# Side-chain changes in a minibinder against an endospore appendage protein

The target is an endospore appendages core domain-containing protein. Its binding site comprises a β-sheet face, an exposed strand edge and neighbouring loops.

Target sequence: MACNCSVTALTCCPDESNNFVQDKVCNPWSSSEASTFTVYGNNINQNIVGTGYLTYDVGPGVSPANAITVNVLDSGGGIIQTFTVTEGMSVAFTFRRFDVIQIVTPATPVGTYQGEFCITTRYVMS

Starting 75-residue binder: DLEIRFKANGVFIWIYRDGKRIWFEEDPAGEITDYTFKLPKKIKGLKSGDVLQIAPFYDDEELNSVTPSLQIILN

Here is the predicted structure of the unmutated complex.
């Protein structure tokens, strides 16, 4: 039940054949201009699974004109998932075999877009 | 009393007061199960106007998932 875990992406509760690594990333995100920016980039040459959430806490103007778009890309730059998030909304997700997660803020209304992104990723290490 | 039932691997819970997060919880269940959330008994100190957000998450299938939160304004 209870496990001691390192702050790195190491397994917490070893099992019969436990060969995976787990990593958690939580950061606020913010943008003050229309942009596409990366909130997660996979630097590991392995297929990963990630479960987490994105919150969109504060944005300029009014919903839904201030909605943001989230894109999930594979290693070839292909979009495997895309969805919109309105101000005040949070979204839980699980993505598999992805490389990049991006936020796209709209050109208007102008102002600061803010929220939080958290993901726990895991992959098998042999 | 507020009671929410869903089937999920766990749940994320956020509570906001005046636009500021006053509570966050991740409650993993391990396997997909009937999950019952009961607001008054689990979270203390809530006031009228607080905003509760609940989002189930899924982590035991080969499929991607995207689940927007359920938003409830307490009165």
């Amino acid at each position: 039940m209870a496990c001691n875990c390192s702050v790195t992406a190491l397994t917490c509760c070893p099992d019969e054949s436990n060969n995976f690594v787990q990593d958690k990333v939580c950061n606020p995100w913010s943008s003050s201009e229309a942009s596409t920016f990366t909130v997660y980039g996979n630097n590991i040459n392995q297929n990963i699974v990630g479960t987490g959430y994105l919150t969109y806490d504060v944005g300029p103007g009014v919903s839904p004109a201030n909605a943001i778009t989230v894109n999930v890309l594979d290693s070839g730059g292909g979009i495997i998932q895309t969805f919109t998030v309105t101000e005040g909304m949070s979204v839980a997700f699980t993505f598999r075999r992805f490389d990049v997660i991006q936020i796209v803020t709209p050109a208007t209304p102008v102002g600061t877009y803010q929220g939080e992104f958290c993901i726990t990723t895991r992959y098998v290490m042999s | 009393d507020l009671e929410i039932r869903f089937k999920a691997n766990g749940v994320f819970i956020w509570i906001y007061r005046d636009g500021k997060r006053i509570w966050f919880e991740e409650d993993p269940a391990g396997e997909i199960t009937d999950y019952t959330f009961k607001l008054p008994k689990k979270i203390k100190g809530l006031k009228s106007g607080d905003v509760l957000q609940i989002a189930p998450f899924y982590d035991d299938e080969e499929l991607n998932s995207v689940t927007p939160s359920l938003q409830i304004i307490l009165n």

All structures and binding changes are computed, and none is confirmed by measurement.

Initially, binder residues 65–69 pair with the backbone of target Ser90, Ala92 and Thr94, while binder Phe12, Trp14 and Phe24 surround target Tyr53. Each variant modifies the baseline, the best binder so far.

## p.Gln53Asn/p.Leu63Glu

Predicted binding of this mutant is enhanced, and both changes are kept. The shorter Asn53 retains hydrogen bonds to target Gly88 and the Ser90 side chain, exchanging a bond to the Ser90 backbone for packing. Binder position 63 keeps its backbone bond to target Arg96. Neither change is tested alone.

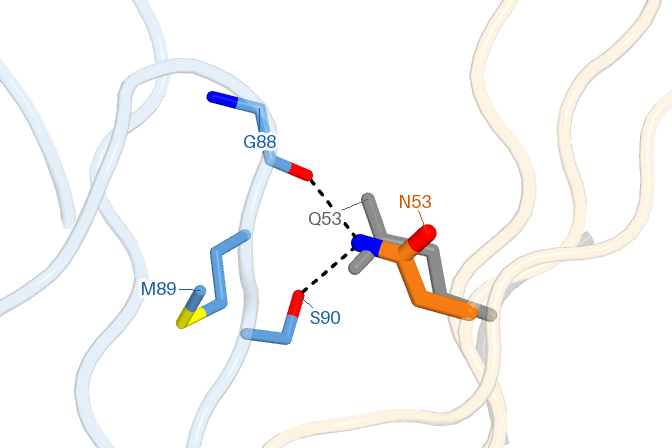
p.Gln53Asn, with the old side chain gray, the new one orange and target Gly88, Met89 and Ser90 blue. Throughout, dashed lines are the polar contacts of just the one model drawn; the discussion ignores those that don't recur across predictions.

## p.Phe12Arg/p.Asn53Phe/p.Ser65Asn

These changes are predicted to be highly detrimental to binding, and no reliable complex emerges. Arginine replaces a ring that rests on target Gly52, Tyr53 and Ala92, while phenylalanine cannot supply the side-chain hydrogen bonds of binder Asn53. Either loss could contribute.

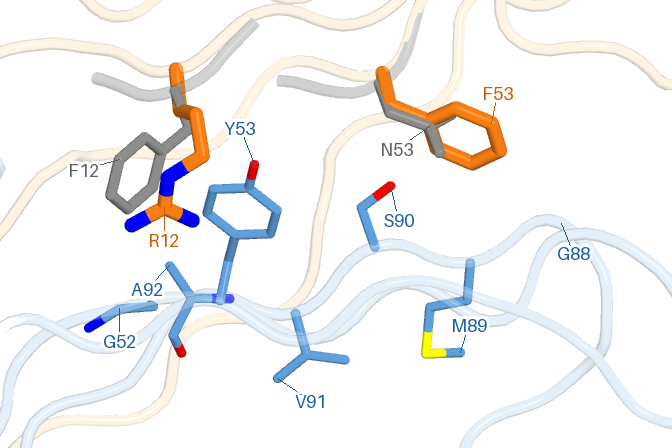
p.Phe12Arg/p.Asn53Phe overlaid on the baseline pose, near target Tyr53, Ser90 and Ala92.

## p.Pro28Asp/p.Asp59Val

With this pair, affinity is expected to increase, and the variant becomes the baseline. Binder position 28 loses packing against target Ser6, and Val59, like the baseline aspartate, only grazes the target. The gain may be indirect, since binder Glu26 leaves target Thr8 for a salt bridge with Lys24.

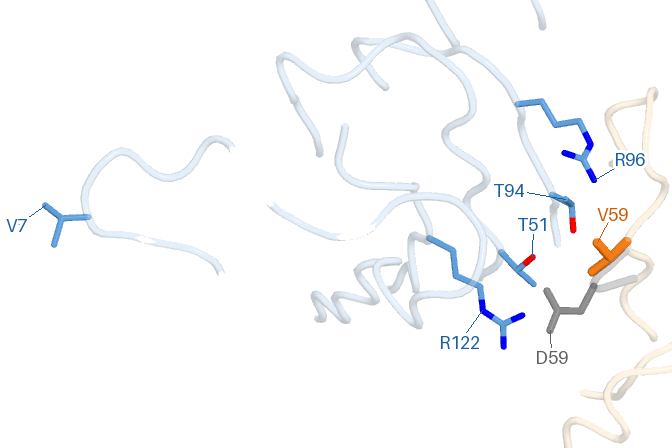
p.Asp59Val near target Thr51, Thr94, Arg96 and Arg122.

## p.Asp60Gln/p.Val66Asn

Modelled binding trails far behind the baseline. Binder Val66 lies against target Gln81, Phe83 and Phe95; asparagine hydrogen-bonds to Gln81 but loses Phe95, suggesting that an amide suits this aromatic patch poorly. Binder position 60 keeps its backbone bond to target Arg96, although position 61 loses its own.

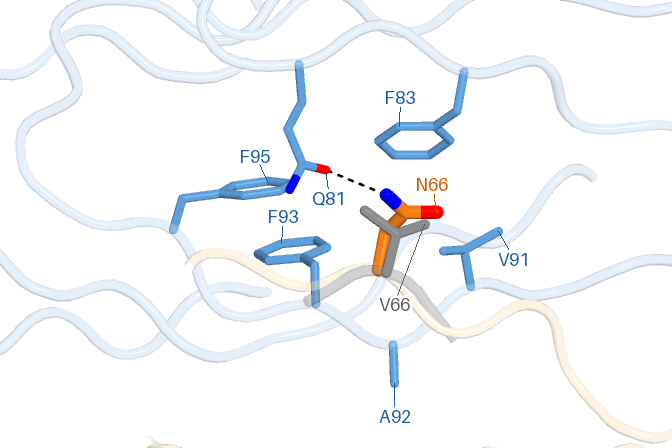
p.Val66Asn beside target Gln81, Phe83 and Phe95.

## p.Tyr16Asn/p.Gln71Tyr

On this prediction, the pair would make binding much weaker. Asn16 appears too short to reproduce tyrosine's hydrogen bond and packing with target Asp57. Tyr71 gives up glutamine's bond to target Gly88 and contact with Met89, and binder Asn53 also loses its hydrogen bonds.

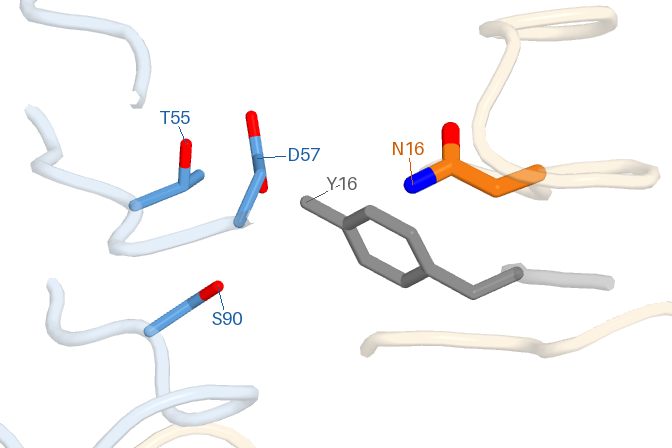
p.Tyr16Asn near target Thr55, Asp57 and Ser90.

## p.Gly19Ile/p.Glu61Phe

Computed binding after these changes is much weaker, with no dependable placement of the binder. In the baseline, Gly19 skims target Asp57 and Val58, and Glu61 bonds to target Arg96 through its backbone. These contacts do not explain so large a loss.

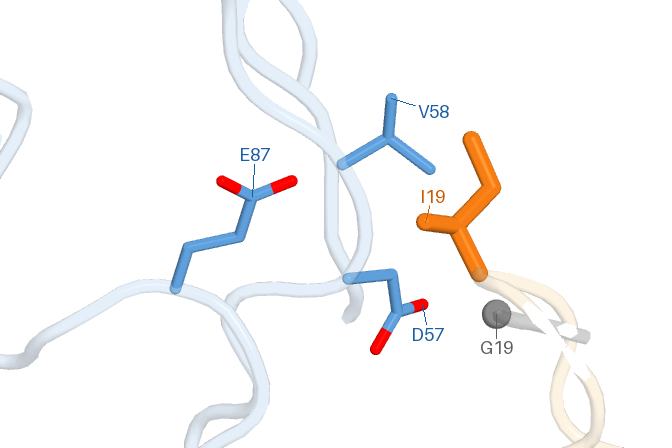
p.Gly19Ile overlaid on the baseline pose, near target Asp57, Val58 and Glu87.

## p.Trp14Ser/p.Asp60Trp

Predicted binding of this mutant is greatly diminished. Binder Trp14 covers target Tyr53, Thr55 and Ser90, and serine's hydrogen bond to Tyr53 probably cannot replace that packing. Trp60 also loses the backbone bond to target Arg96, and the hydrogen bonds of binder Asn53 disappear.

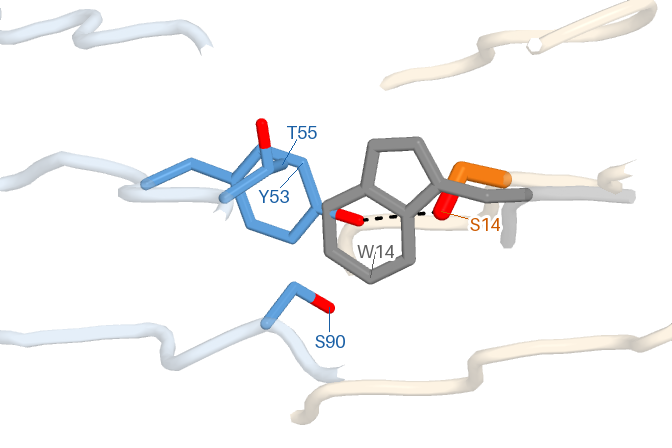
p.Trp14Ser beside target Tyr53, Thr55 and Ser90.

## p.Glu26Asp/p.Asn64Thr

Applied to this binder, the pair is predicted to be detrimental to binding. Asp26 keeps the charge but loses the salt bridge to target Lys24, plausibly for lack of reach. Thr64 contacts target Phe95 and Arg96 without asparagine's hydrogen bond to the Arg96 backbone.

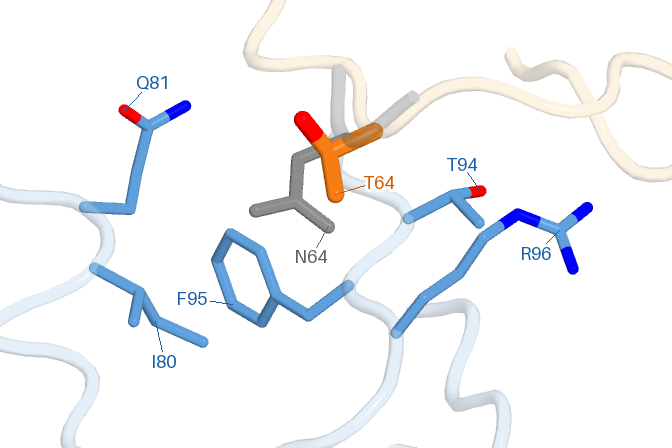
p.Asn64Thr near target Gln81, Phe95 and Arg96.

## p.Val59Asp/p.Ser69Ala/p.Gln71Lys

With these changes, affinity is expected to decrease. Restoring Asp59 places a charge near the target without forming a salt bridge. Ala69 preserves backbone pairing with target Ser90 but lacks the hydroxyl that also bonds there, and Lys71 loses the bond to target Gly88. Their effects cannot be separated.

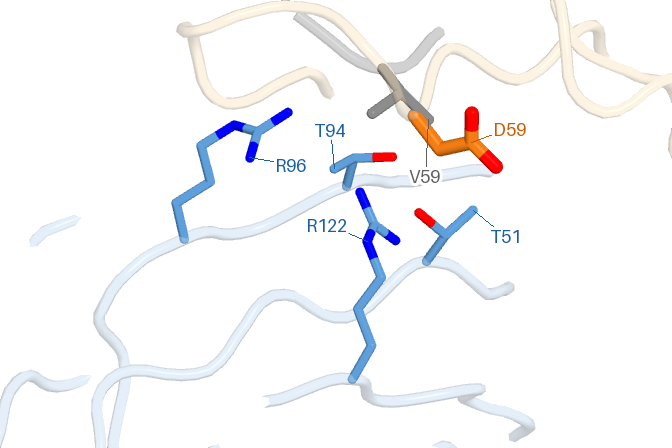
p.Val59Asp near target Thr51, Thr94, Arg96 and Arg122.

## p.Arg21Lys/p.Gln71Arg

Modelled binding resembles that of the baseline, which is retained. Lys21 maintains the salt bridge to target Glu116, so either positive side chain seems adequate. Arg71 loses the bond to target Gly88 and packing with Met89 at no evident cost.

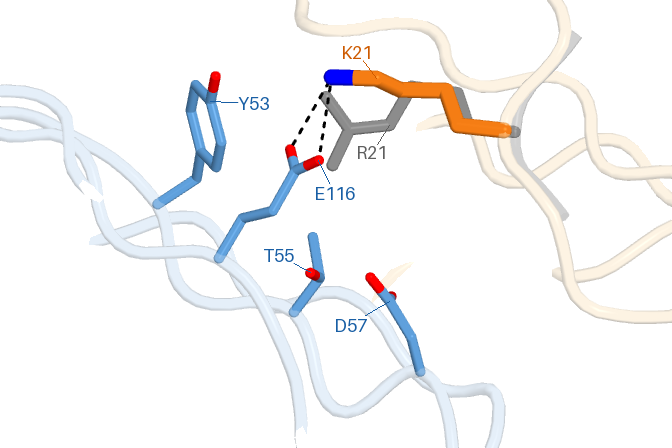
p.Arg21Lys near target Tyr53, Asp57 and Glu116.

## p.Glu26Arg/p.Ser65Lys

On this prediction, the pair would make binding weaker. Reversing the charge at binder position 26 removes the salt bridge to target Lys24. This seems the likelier cause, because Lys65 preserves backbone pairing with target Thr94.

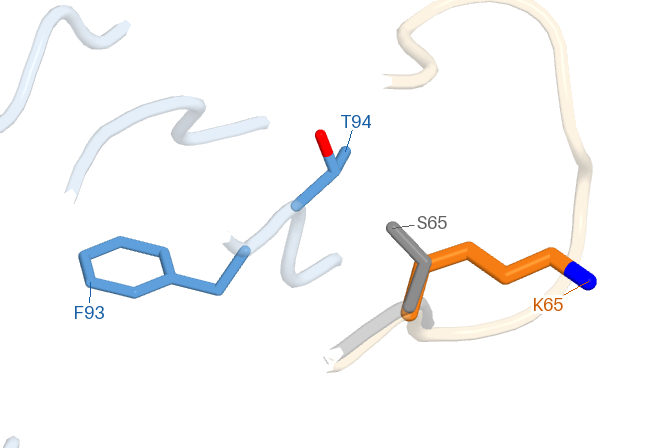
p.Ser65Lys beside target Phe93 and Thr94.

## p.Asp60Asn/p.Pro68Tyr

Computed binding after these changes is weaker. Asn60 keeps the backbone bond to target Arg96. Where proline makes little contact, Tyr68 lies against target Thr84, Met89 and Val91 and bonds to the Thr84 backbone. The added contacts leave the decline unexplained.

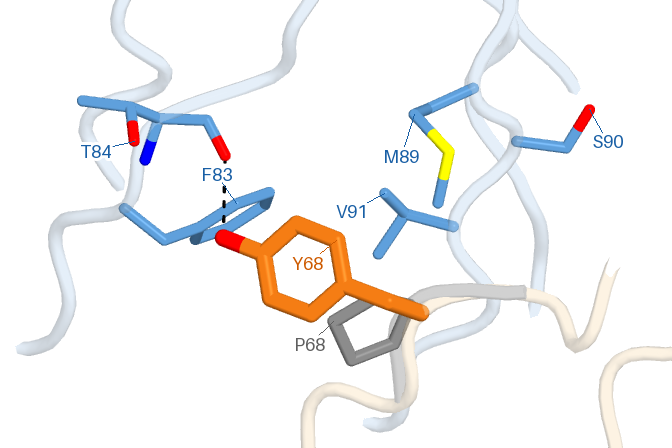
p.Pro68Tyr beside target Thr84, Met89 and Val91.

## p.Trp14Phe/p.Gly19Lys/p.Glu62Phe

Predicted binding of this mutant is enhanced, and all three changes enter the baseline. Phe14 preserves aromatic packing with target Tyr53, Thr55 and Ser90, while position 62 remains peripheral. Unlike glycine, Lys19 rests against target Val58 and forms a salt bridge with Glu87, a plausible but unisolated source of the gain.

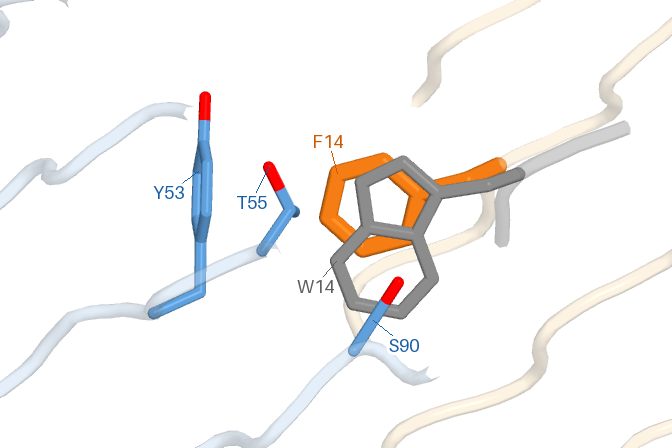
p.Trp14Phe beside target Tyr53, Thr55 and Ser90.

## p.Glu26Asp/p.Ala55Met/p.Tyr58Gln

These changes are predicted to be highly detrimental to binding. Asp26 again loses target Lys24. The larger Met55 presses against target Ser90, Val91 and Ala92 and may displace binder Asn53, which loses its bond to target Gly88. Gln58 keeps the backbone bond to target Thr94.

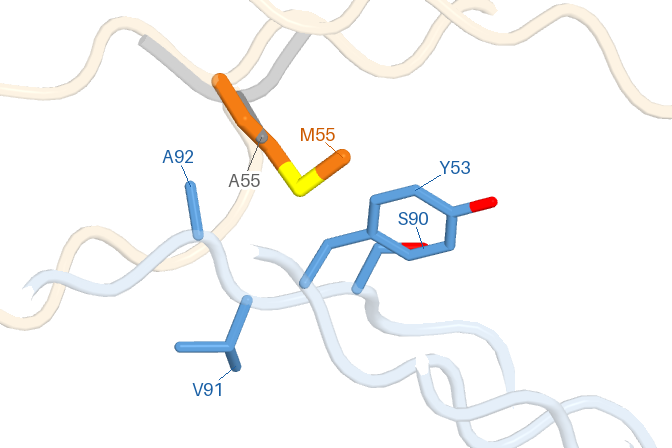
p.Ala55Met near target Tyr53, Ser90, Val91 and Ala92.

## p.Arg21His/p.Ser69Leu

With this pair, affinity is expected to fall sharply, and the bound arrangement is uncertain. Histidine, short and mostly neutral, is unlikely to sustain the salt bridge to target Glu116. Leucine adds bulk and removes the hydroxyl that bonds to the backbone of target Ser90.

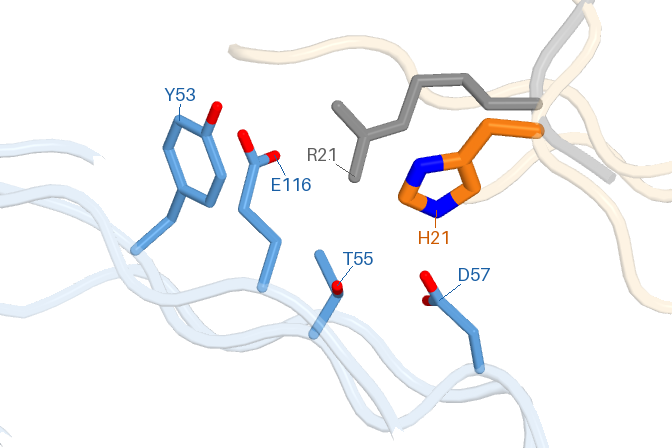
p.Arg21His overlaid on the baseline pose, near target Tyr53, Asp57 and Glu116.

## p.Glu61Asp/p.Ser65Thr

Modelled binding is close to that of the baseline, and neither change is kept. Both conservative replacements preserve backbone bonds, to target Arg96 and Thr94 respectively. The Thr65 hydroxyl adds a bond to the backbone of target Thr94 without apparent benefit.

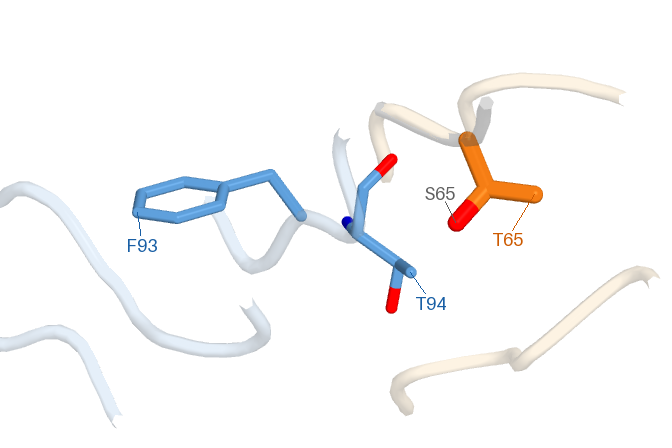
p.Ser65Thr beside target Phe93 and Thr94.

## p.Pro68Lys/p.Gln71Thr

On this prediction, binding would be little different, so the baseline stands. Thr71 loses target Gly88 and Met89, while Lys68 gains packing with target Met89 and a bond to the Thr84 backbone. These effects may cancel, or both may be small.

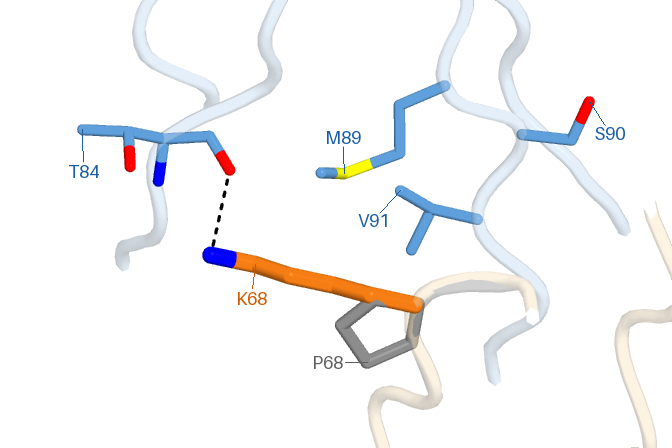
p.Pro68Lys beside target Thr84, Met89 and Val91.

## p.Phe14Gln/p.Gly30Glu

Computed binding after these changes is much weaker, and no trustworthy complex is obtained. Glutamine removes the ring covering target Tyr53, Thr55 and Ser90, echoing the serine variant. Binder Gly30 only brushes target Asn4, but replacing it could also strain its loop.

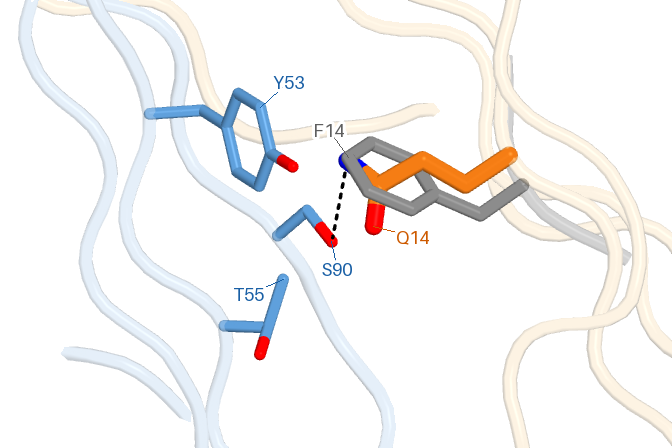
p.Phe14Gln overlaid on the baseline pose, near target Tyr53, Thr55 and Ser90.

## p.Asp28Asn/p.Ser65Thr

With this pair, affinity is expected to stay about level, and the baseline is unchanged. In this baseline, Asp28 hydrogen-bonds to target Ser6, Val7 and Thr8. Asparagine loses these bonds, suggesting that they contribute little, unless the extra bond from Thr65 to target Thr94 compensates.

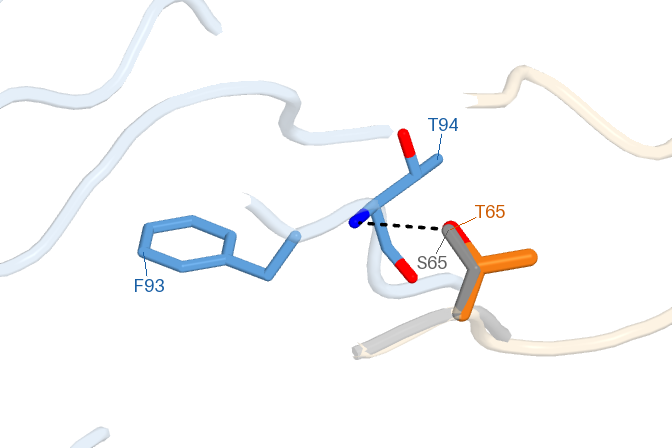
p.Ser65Thr near target Phe93 and Thr94.

## Final design and target preferences

The best design carries p.Trp14Phe/p.Gly19Lys/p.Pro28Asp/p.Gln53Asn/p.Asp59Val/p.Glu62Phe/p.Leu63Glu and is predicted to bind far better than the starting binder.

Final sequence: DLEIRFKANGVFIFIYRDKKRIWFEEDDAGEITDYTFKLPKKIKGLKSGDVLNIAPFYVDEFENSVTPSLQIILN

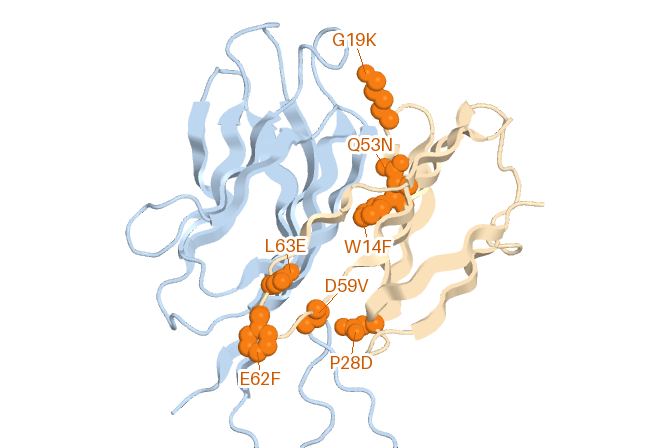
The final complex, with the target pale blue, the binder pale orange and side chains that differ from the start as orange spheres.

Because every variant combines changes, preferences at single positions are inferences. The predictions favor a binder that pairs residues 65–69 with the target's strand edge and covers target Tyr53 with aromatic rings at positions 12, 14 and 24. Either phenylalanine or tryptophan serves at 14. Nonpolar Val66 suits the patch formed by target Phe83 and Phe95.

Around this core, they favor complementary charges with enough reach: binder Lys19 for target Glu87, arginine or lysine at 21 for target Glu116, and Glu26 for target Lys24. Binder Tyr16, Asn53, Asn64 and Ser69 supply side-chain hydrogen bonds that appear worth preserving, whereas those of Asp28 and Gln71 seem more dispensable.

The predictions disfavor polar replacements at binder positions 12, 14 and 66, a shortened or reversed charge at 26, and added bulk at 53, 55 or 69 around target Ser90. They favor keeping the existing packing and charge pairs over adding contact for its own sake.